Interviewer: The target is a phosphohistidine phosphatase from Nocardiopsaceae: MTKRLIVLRHAQAEPLIDGSDHERALTPEGRDQARAAGATLASAGALPDHVVCSTALRARQTLESAVEAAGRIPDPDYERDLYGADVSAALEVVSRTDPDVETLLIVGHNPTMAQLVAAFMPDEPLDSFPTAGLAVIDLEVEWLYAAPGTGAVRLLT

The starting minibinder is: SEIEIVRKEAAFALGLIEKIKEKFKGKSEFKQKIAAEAIPAVIRMAFRRIEIEKKRLAAGLPPSKSN

The predicted pose of the binder on its target:
Amino acid sequence: MTKRLIVLRHAQAEPLIDGSDHERALTPEGRDQARAAGATLASAGALPDHVVCSTALRARQTLESAVEAAGRIPDPDYERDLYGADVSAALEVVSRTDPDVETLLIVGHNPTMAQLVAAFMPDEPLDSFPTAGLAVIDLEVEWLYAAPGTGAVRLLT
Amino acid sequence: SEIEIVRKEAAFALGLIEKIKEKFKGKSEFKQKIAAEAIPAVIRMAFRRIEIEKKRLAAGLPPSKSN
Repeated sequence: MTKRLIVLRHAQAEPLIDGSDHERALTPEGRDQARAAGATLASAGALPDHVVCSTALRARQTLESAVEAAGRIPDPDYERDLYGADVSAALEVVSRTDPDVETLLIVGHNPTMAQLVAAFMPDEPLDSFPTAGLAVIDLEVEWLYAAPGTGAVRLLT
Repeated sequence: SEIEIVRKEAAFALGLIEKIKEKFKGKSEFKQKIAAEAIPAVIRMAFRRIEIEKKRLAAGLPPSKSN
């Protein structure tokens, strides 16, 4: 049985003006992007049975808006390690996924989400991974063995 | 045994690192950097697998399915 990793970059967020980066909220355009990403997941038959989401507000709001459009997405685990993660830390989050999970959605930040996707595309360029960028990685291995080159990528956006 | 668990998981991790290096050999600096930055995760995951298998052994459970 093939494990499926879905990678979602948070949608467009307001610039940092006052307060903390962690609490930057989505723009209205960002909310539209996130709803479109949710609709894409639903139409592609790629709804997750587990979600790990960065603690940053813009990631949480991206997930919330995607859920509004898709409907059948479980409540997430919020993971602070995805806020400011490098690709190594992102892979460790993936590897810790319960073996019974078949489809994992991870919601996080660039450059790390783009780098994670690129790690599964050694032979193909990744030109961009925009806000609300969405990719599906069909892993050839169990979660515990996820590593560069152990899956095949489909870009949905 | 615990020694066999360590040997098996170490051999698997080293083999995976070699495959990563080979798949990313000659690729862009961007991709080679990603491959290099992922190697610490491969190593840490091997230690995690070793700990999981040691606990199963201590509990009298069979080895995990590595599939």

Designer: Every structure and binding outcome here is a computed prediction, not a measurement.

Interviewer: Is predicted binding impaired by the binder edits K31E and E37D?

Designer: Yes, severely, and the model cannot place the binder reliably. In helix 2, Lys31 hydrogen-bonds to the backbone of target Met121 and Glu124, while Glu37 only grazes target Val87 and Ser88. Glutamate cannot donate those bonds and brings negative charge to an acidic loop, a plausible cause, though the edits aren't separated.

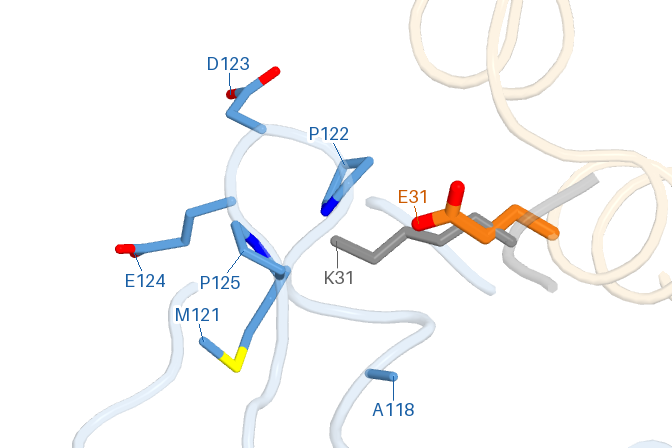
K31E near target Met121, Pro122 and Glu124, with the old side chain gray, the new one orange and target residues blue. The close-ups each come from a single predicted structure, whose polar contacts are dashed; the text counts only contacts that most of the models share.

Interviewer: Does N67R favour binding or disfavour it?

Designer: Favours it, as modelled, so this candidate becomes the incumbent. At the binder's tail, Asn67 brushes target Glu142, and arginine just skims target Met1, Thr2 and Glu140. Such faint contacts explain little, although binder Lys23 gains a salt bridge to target Glu140.

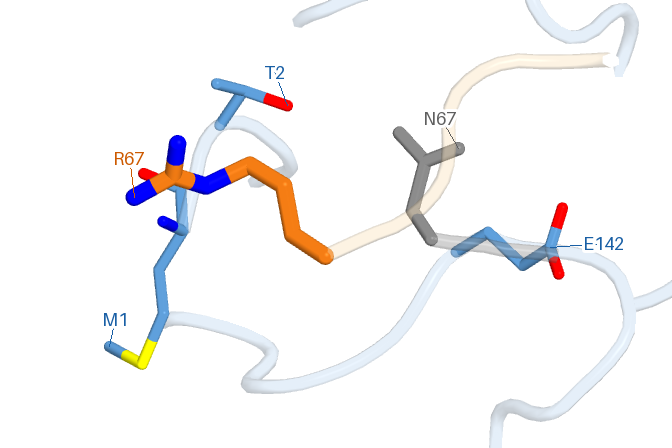
N67R near target Met1, Thr2 and Glu142.

Interviewer: Do K23E and R49H strengthen binding?

Designer: No, predicted binding gets much weaker. Lys23 in helix 1 bridges to target Glu140 and hydrogen-bonds to the target's Gly149 backbone; glutamate retains only a contact with target Pro122. Histidine replacing Arg49 in helix 2 gains a hydrogen bond to target Tyr145 but gives up the bridge to Glu142. Lost charge pairing probably hurts.

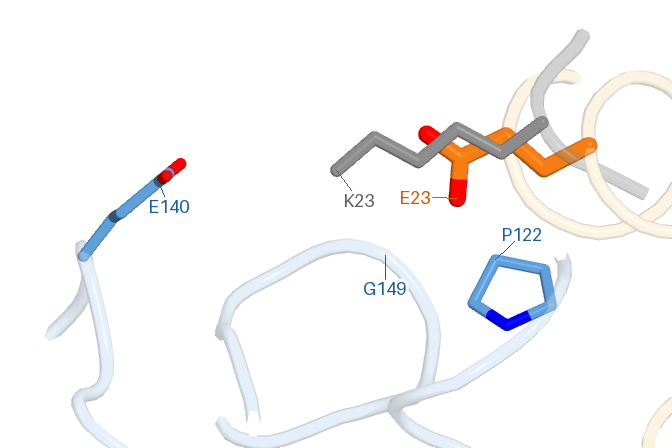
K23E near target Pro122, Glu140 and Gly149.

Interviewer: Quick sanity check on F12Y with K31M: gain, loss, or wash?

Designer: A predicted gain, and both edits join the incumbent. In helix 1, Tyr12 rests against target Tyr145 as phenylalanine did. Met31 stays against target Pro122 without lysine's backbone hydrogen bonds, so those appear dispensable. The contacts don't reveal which edit helps.

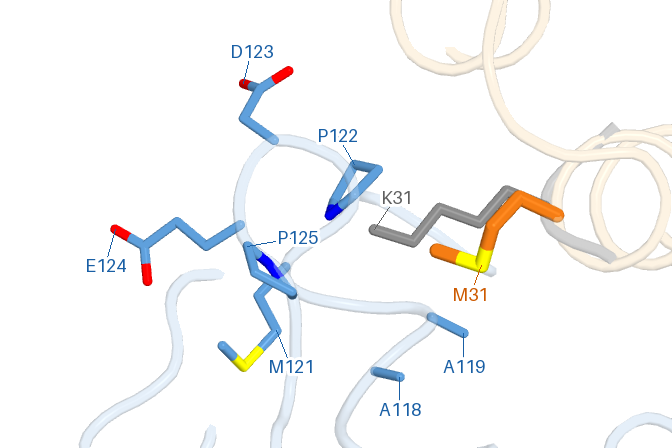
K31M near target Ala118, Met121 and Pro122.

Interviewer: What's the likely effect of K27Y and A38F?

Designer: Likely a large loss, with no dependable binding arrangement. Lys27, in the loop between the binder's helices, pairs with target Asp123, and Ala38 in helix 2 sits against target Pro148. Tyrosine removes the charge, and phenylalanine may crowd a close fit.

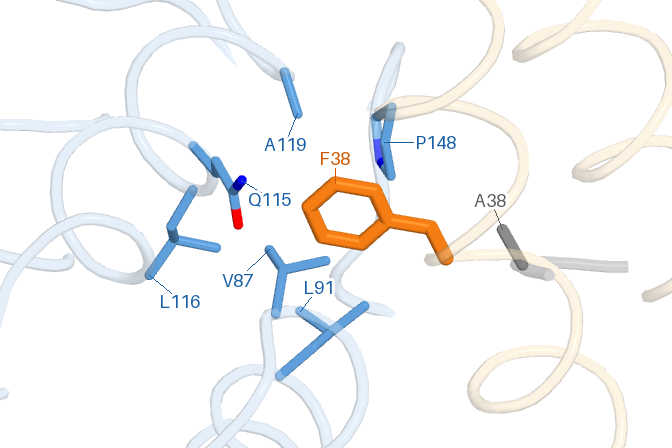
A38F near target Val87, Leu91 and Pro148.

Interviewer: Is the K27V, R49Y candidate going to bind worse?

Designer: Yes, far worse by prediction, and its placement is uncertain. Neither neutral replacement can form the salt bridges that Lys27 and Arg49 make with target Asp123 and Glu142, which may be why.

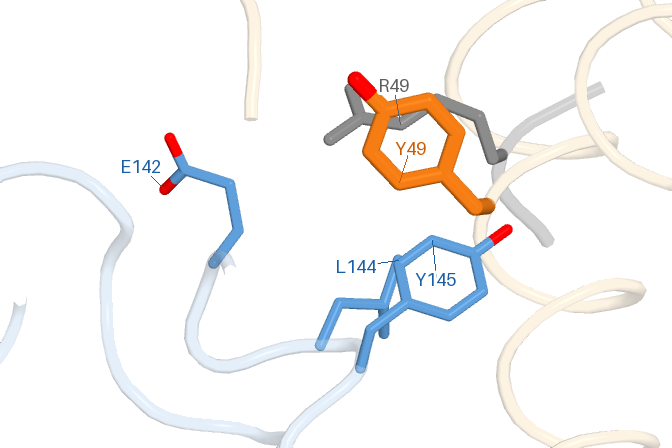
R49Y near target Glu142, Leu144 and Tyr145.

Interviewer: Is binding impaired by A38K and R49K?

Designer: Yes, heavily in the prediction, which finds no trustworthy docking. Lysine preserves Arg49's charge opposite target Glu142, though with less reach. Replacing Ala38, it puts a long, charged chain by nonpolar target Pro148. That seems the harsher change, but it isn't isolated.

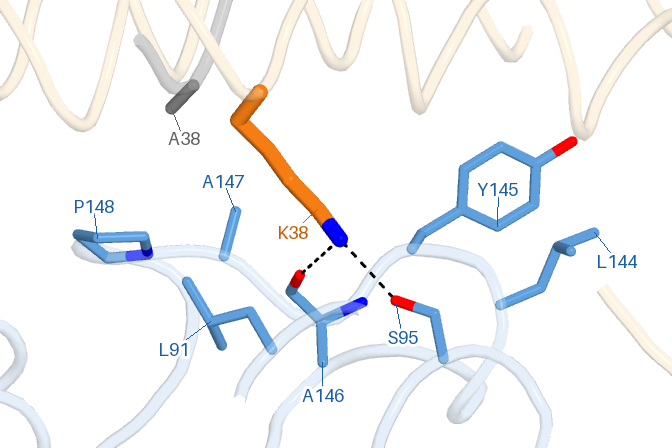
A38K near target Leu91, Leu144 and Pro148.

Interviewer: Do Y12P and F30E favour binding or disfavour it?

Designer: They strongly disfavour it in the model. Tyr12 leans on target Tyr145, and Phe30, early in helix 2, on target Gln115; neither replacement holds a lasting contact. Proline also lacks the backbone NH a helix needs, so it may distort helix 1.

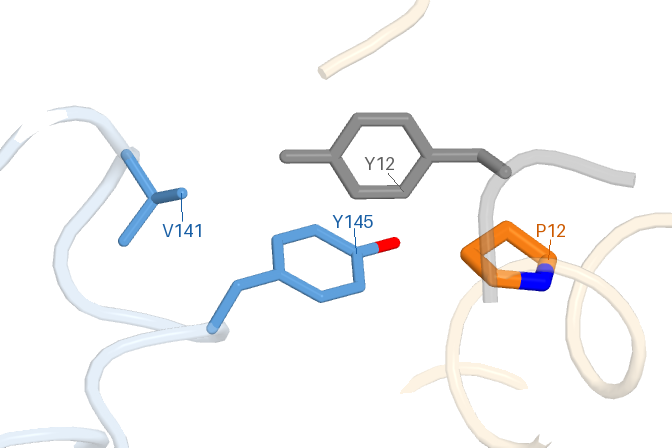
Y12P near target Val141 and Tyr145.

Interviewer: Do I20Y and M31F strengthen binding?

Designer: No, computed binding falls sharply, leaving no convincing complex. Ile20 in helix 1 lightly brushes target Ala147 and Pro148, and Met31 lies against target Pro122. Rigid rings may be too bulky at one or both sites.

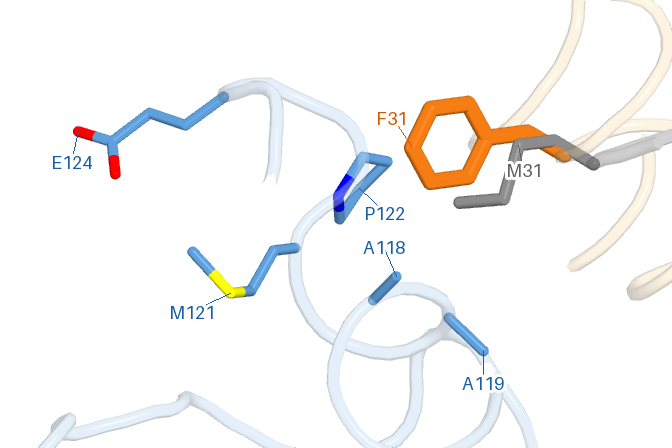
M31F near target Ala118, Ala119 and Pro122.

Interviewer: E37D with A38M: gain, loss, or wash?

Designer: A predicted loss. Glu37 now hydrogen-bonds to target Ser88, despite the like charge of nearby Asp86, and the shorter aspartate drops that bond. Met38 extends beyond target Pro148 to Val87, Leu91 and Ala119, but binder Lys23 loses its bonds to target Glu140 and Gly149. Extra bulk may shift the binder's seating.

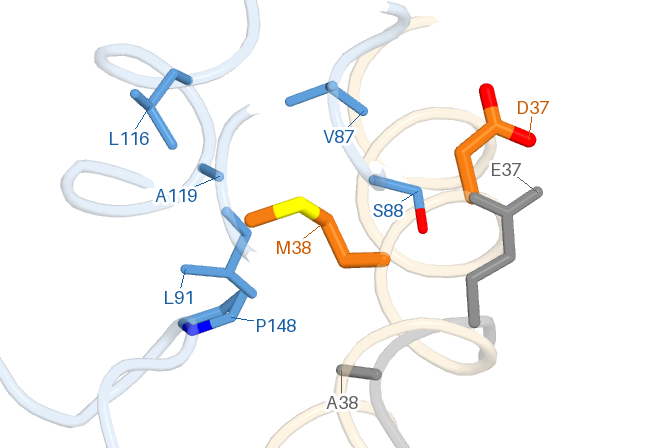
A38M and E37D near target Val87, Ser88, Leu91 and Pro148.

Interviewer: What's the likely effect of reverting the tail with R67N?

Designer: Likely no real change, so the incumbent keeps arginine. Here Arg67 only skims target Glu142 and Tyr145, and asparagine makes no persistent contact. Arginine's earlier advantage doesn't show in this background.

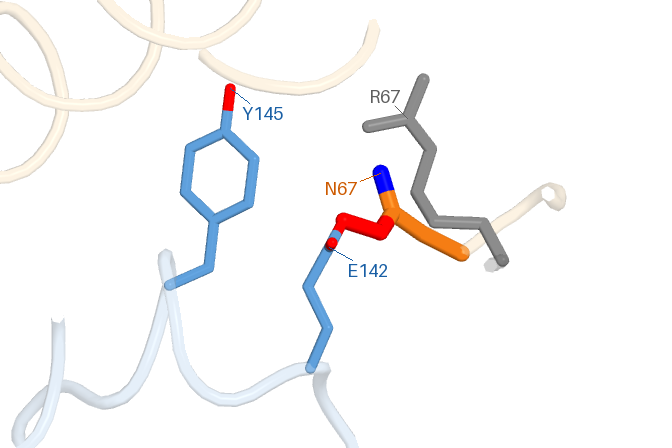
R67N near target Glu142 and Tyr145.

Interviewer: Is the M31E candidate going to bind worse?

Designer: Yes, the prediction is far worse, with no reliable placement. Met31 rests on target Pro122, beside Asp123 and Glu124. This time glutamate is the only edit, and since both lysine and methionine are accepted, repulsion from that acidic loop is a reasonable inference.

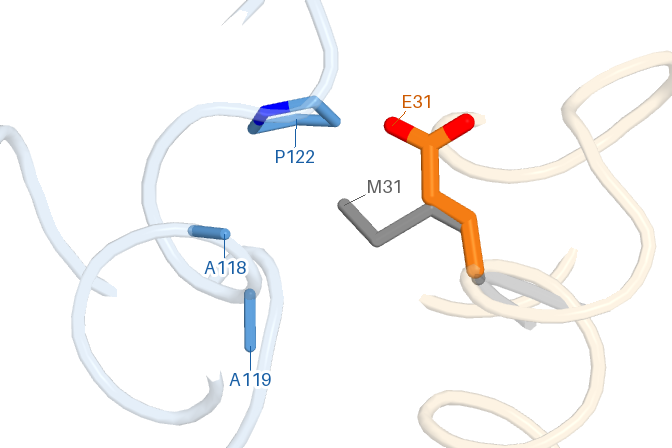
M31E near target Ala118, Ala119 and Pro122.

Interviewer: Is binding impaired by R49E and S66T?

Designer: Yes, modelled binding declines. Glu49 still touches target Leu144 but cannot bridge to Glu142 as arginine does. In the binder's tail, Ser66 hardly meets target Glu142, and threonine has no stable contact. The lost bridge is the likelier cause, even though binder Tyr12 picks up a hydrogen bond to that glutamate.

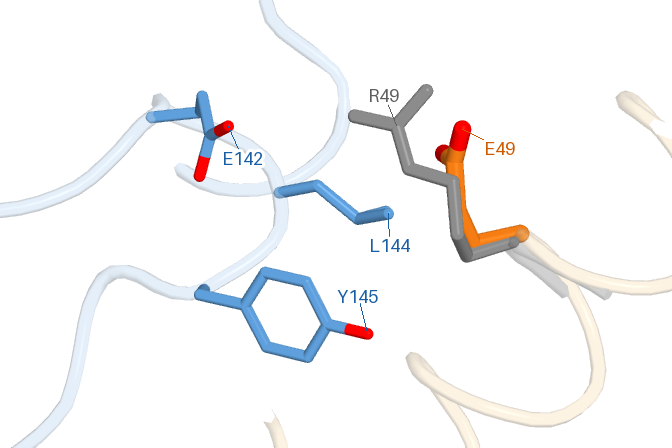
R49E near target Glu142, Leu144 and Tyr145.

Interviewer: Do E37R and A38M favour binding or disfavour it?

Designer: Disfavour it, the model says. Arg37 removes the like charge near target Asp86, but trades the hydrogen bond to Ser88 for contact with Val87. Met38 again spreads across the target's nonpolar patch, and binder Lys23 again loses its bonds. That implicates methionine, although both candidates also sacrifice the bond to Ser88.

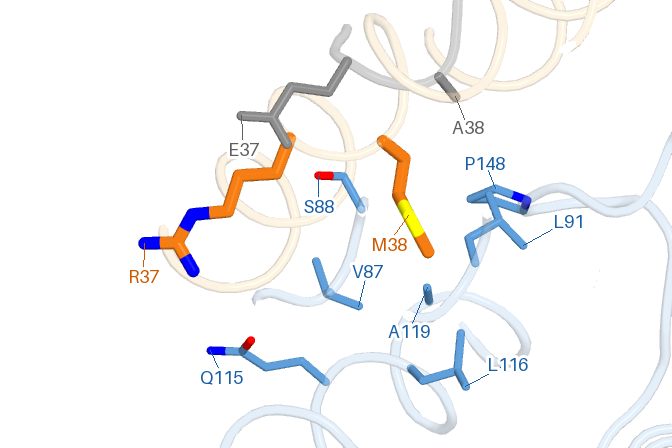
A38M and E37R near target Val87, Ser88, Leu91 and Pro148.

Interviewer: Do F30L and M45N strengthen binding?

Designer: Yes, predicted binding strengthens, and both pass into the incumbent. Leu30 keeps phenylalanine's contact with target Gln115. In helix 2, Asn45 keeps methionine's contacts with target Leu144 and Tyr145 and adds a hydrogen bond to Leu144's backbone. Binder Ala46 also reaches target Tyr145, though Lys23's salt bridge disappears. A short polar side chain may suit this backbone, but the credit belongs to the pair.

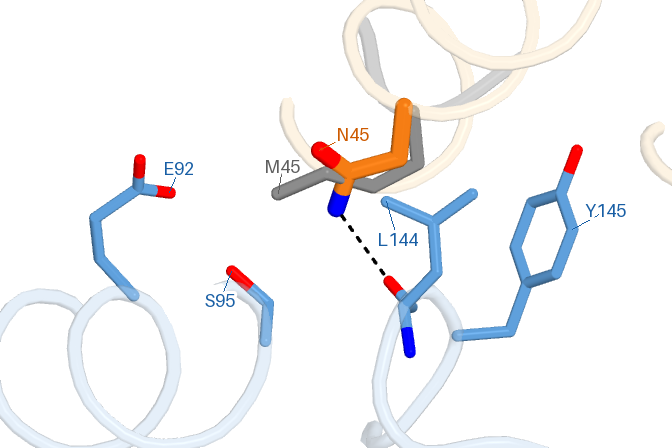
M45N near target Ser95, Leu144 and Tyr145.

Interviewer: N45M with A46I: gain, loss, or wash?

Designer: A large predicted loss. Methionine touches target Leu144 but forfeits asparagine's backbone hydrogen bond and its contact with Tyr145. Isoleucine loses Ala46's contact with that same target ring, and so does binder Leu16. Larger side chains may prevent a close approach.

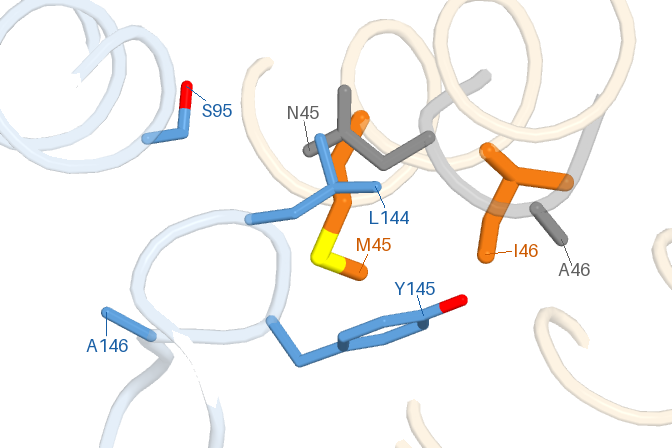
N45M and A46I near target Leu144, Tyr145 and Ala146.

Interviewer: What's the likely effect of R67Q?

Designer: Likely no real change, and the incumbent stays. Arg67 now forms a salt bridge with target Glu142, which glutamine merely brushes. A bridge from a presumably mobile tail seems to add little.

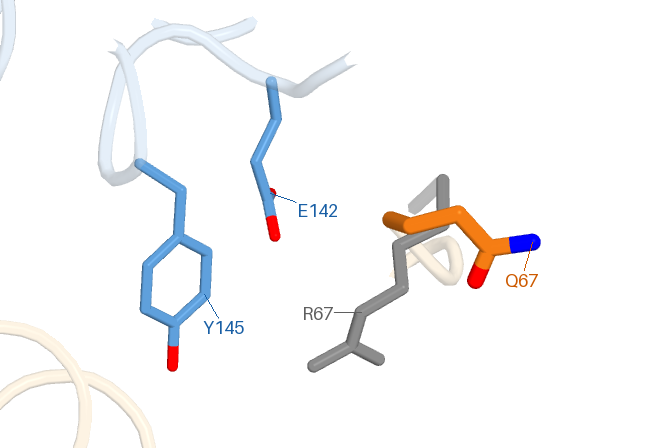
R67Q near target Glu142 and Tyr145.

Interviewer: Is the L30D, I34L candidate going to bind worse?

Designer: No, about equally by prediction, so it isn't adopted. Asp30 loses leucine's contact with target Gln115. One helical turn along, Ile34 touches target Val87 and Pro148, while leucine touches Val87 and Ala119. Both positions seem to have latitude, unless the edits offset each other.

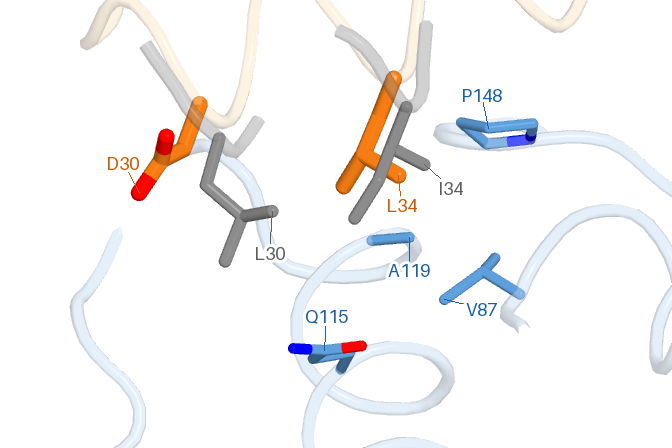
I34L and L30D near target Val87, Gln115, Ala119 and Pro148.

Interviewer: Is binding impaired by A38G?

Designer: Yes, the model predicts a loss. Without alanine's methyl group, Gly38 scarcely reaches target Pro148, and glycine tends to loosen a helix. As every larger replacement also belongs to a weaker candidate, alanine appears to be the size that fits.

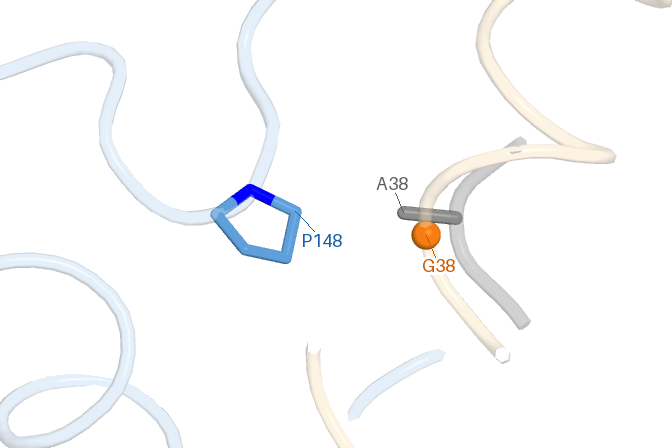
A38G near target Pro148.

Interviewer: Which design is best overall?

Designer: The incumbent carrying F12Y, F30L, K31M, M45N and N67R. It has a confidently modelled interface and is predicted to bind far better than the start: SEIEIVRKEAAYALGLIEKIKEKFKGKSELMQKIAAEAIPAVIRNAFRRIEIEKKRLAAGLPPSKSR

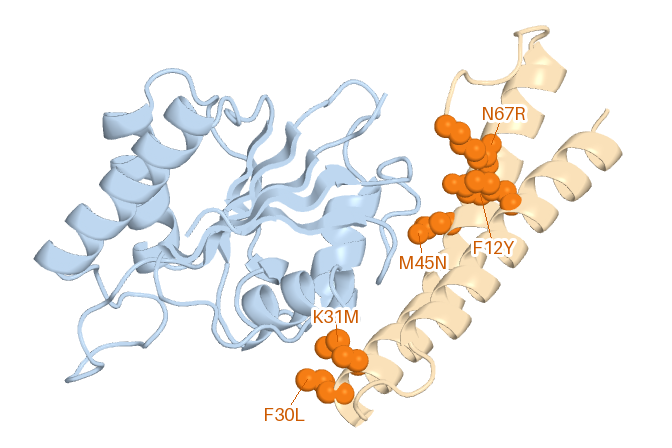
The final complex, with the target pale blue, the binder pale orange and side chains that differ from the start as orange spheres.

Interviewer: What does this target want from a binder?

Designer: The predictions favour a close nonpolar fit with positive charges around it. Binder Tyr12, Leu16, Val42 and Ala46 gather around target Tyr145, while Asn45 hydrogen-bonds to the target's Leu144 backbone. Target Pro148 is covered by binder Phe24, a branched hydrophobic residue at 34 and, importantly, the small Ala38.

Binder Lys27, Arg48 and Arg49 pair with target Asp123, Glu92 and Glu142 respectively, and binder Lys23 bonds to the target's Gly149 backbone. Position 31 takes methionine or lysine, while 30 and the tail look more forgiving.

The clearest things to avoid are glutamate at 31 and glycine at 38. Paired edits also argue against bulk at 38 or 46, rings at 20 or 31, proline at 12, and replacing the basic residues at 23, 27 and 49.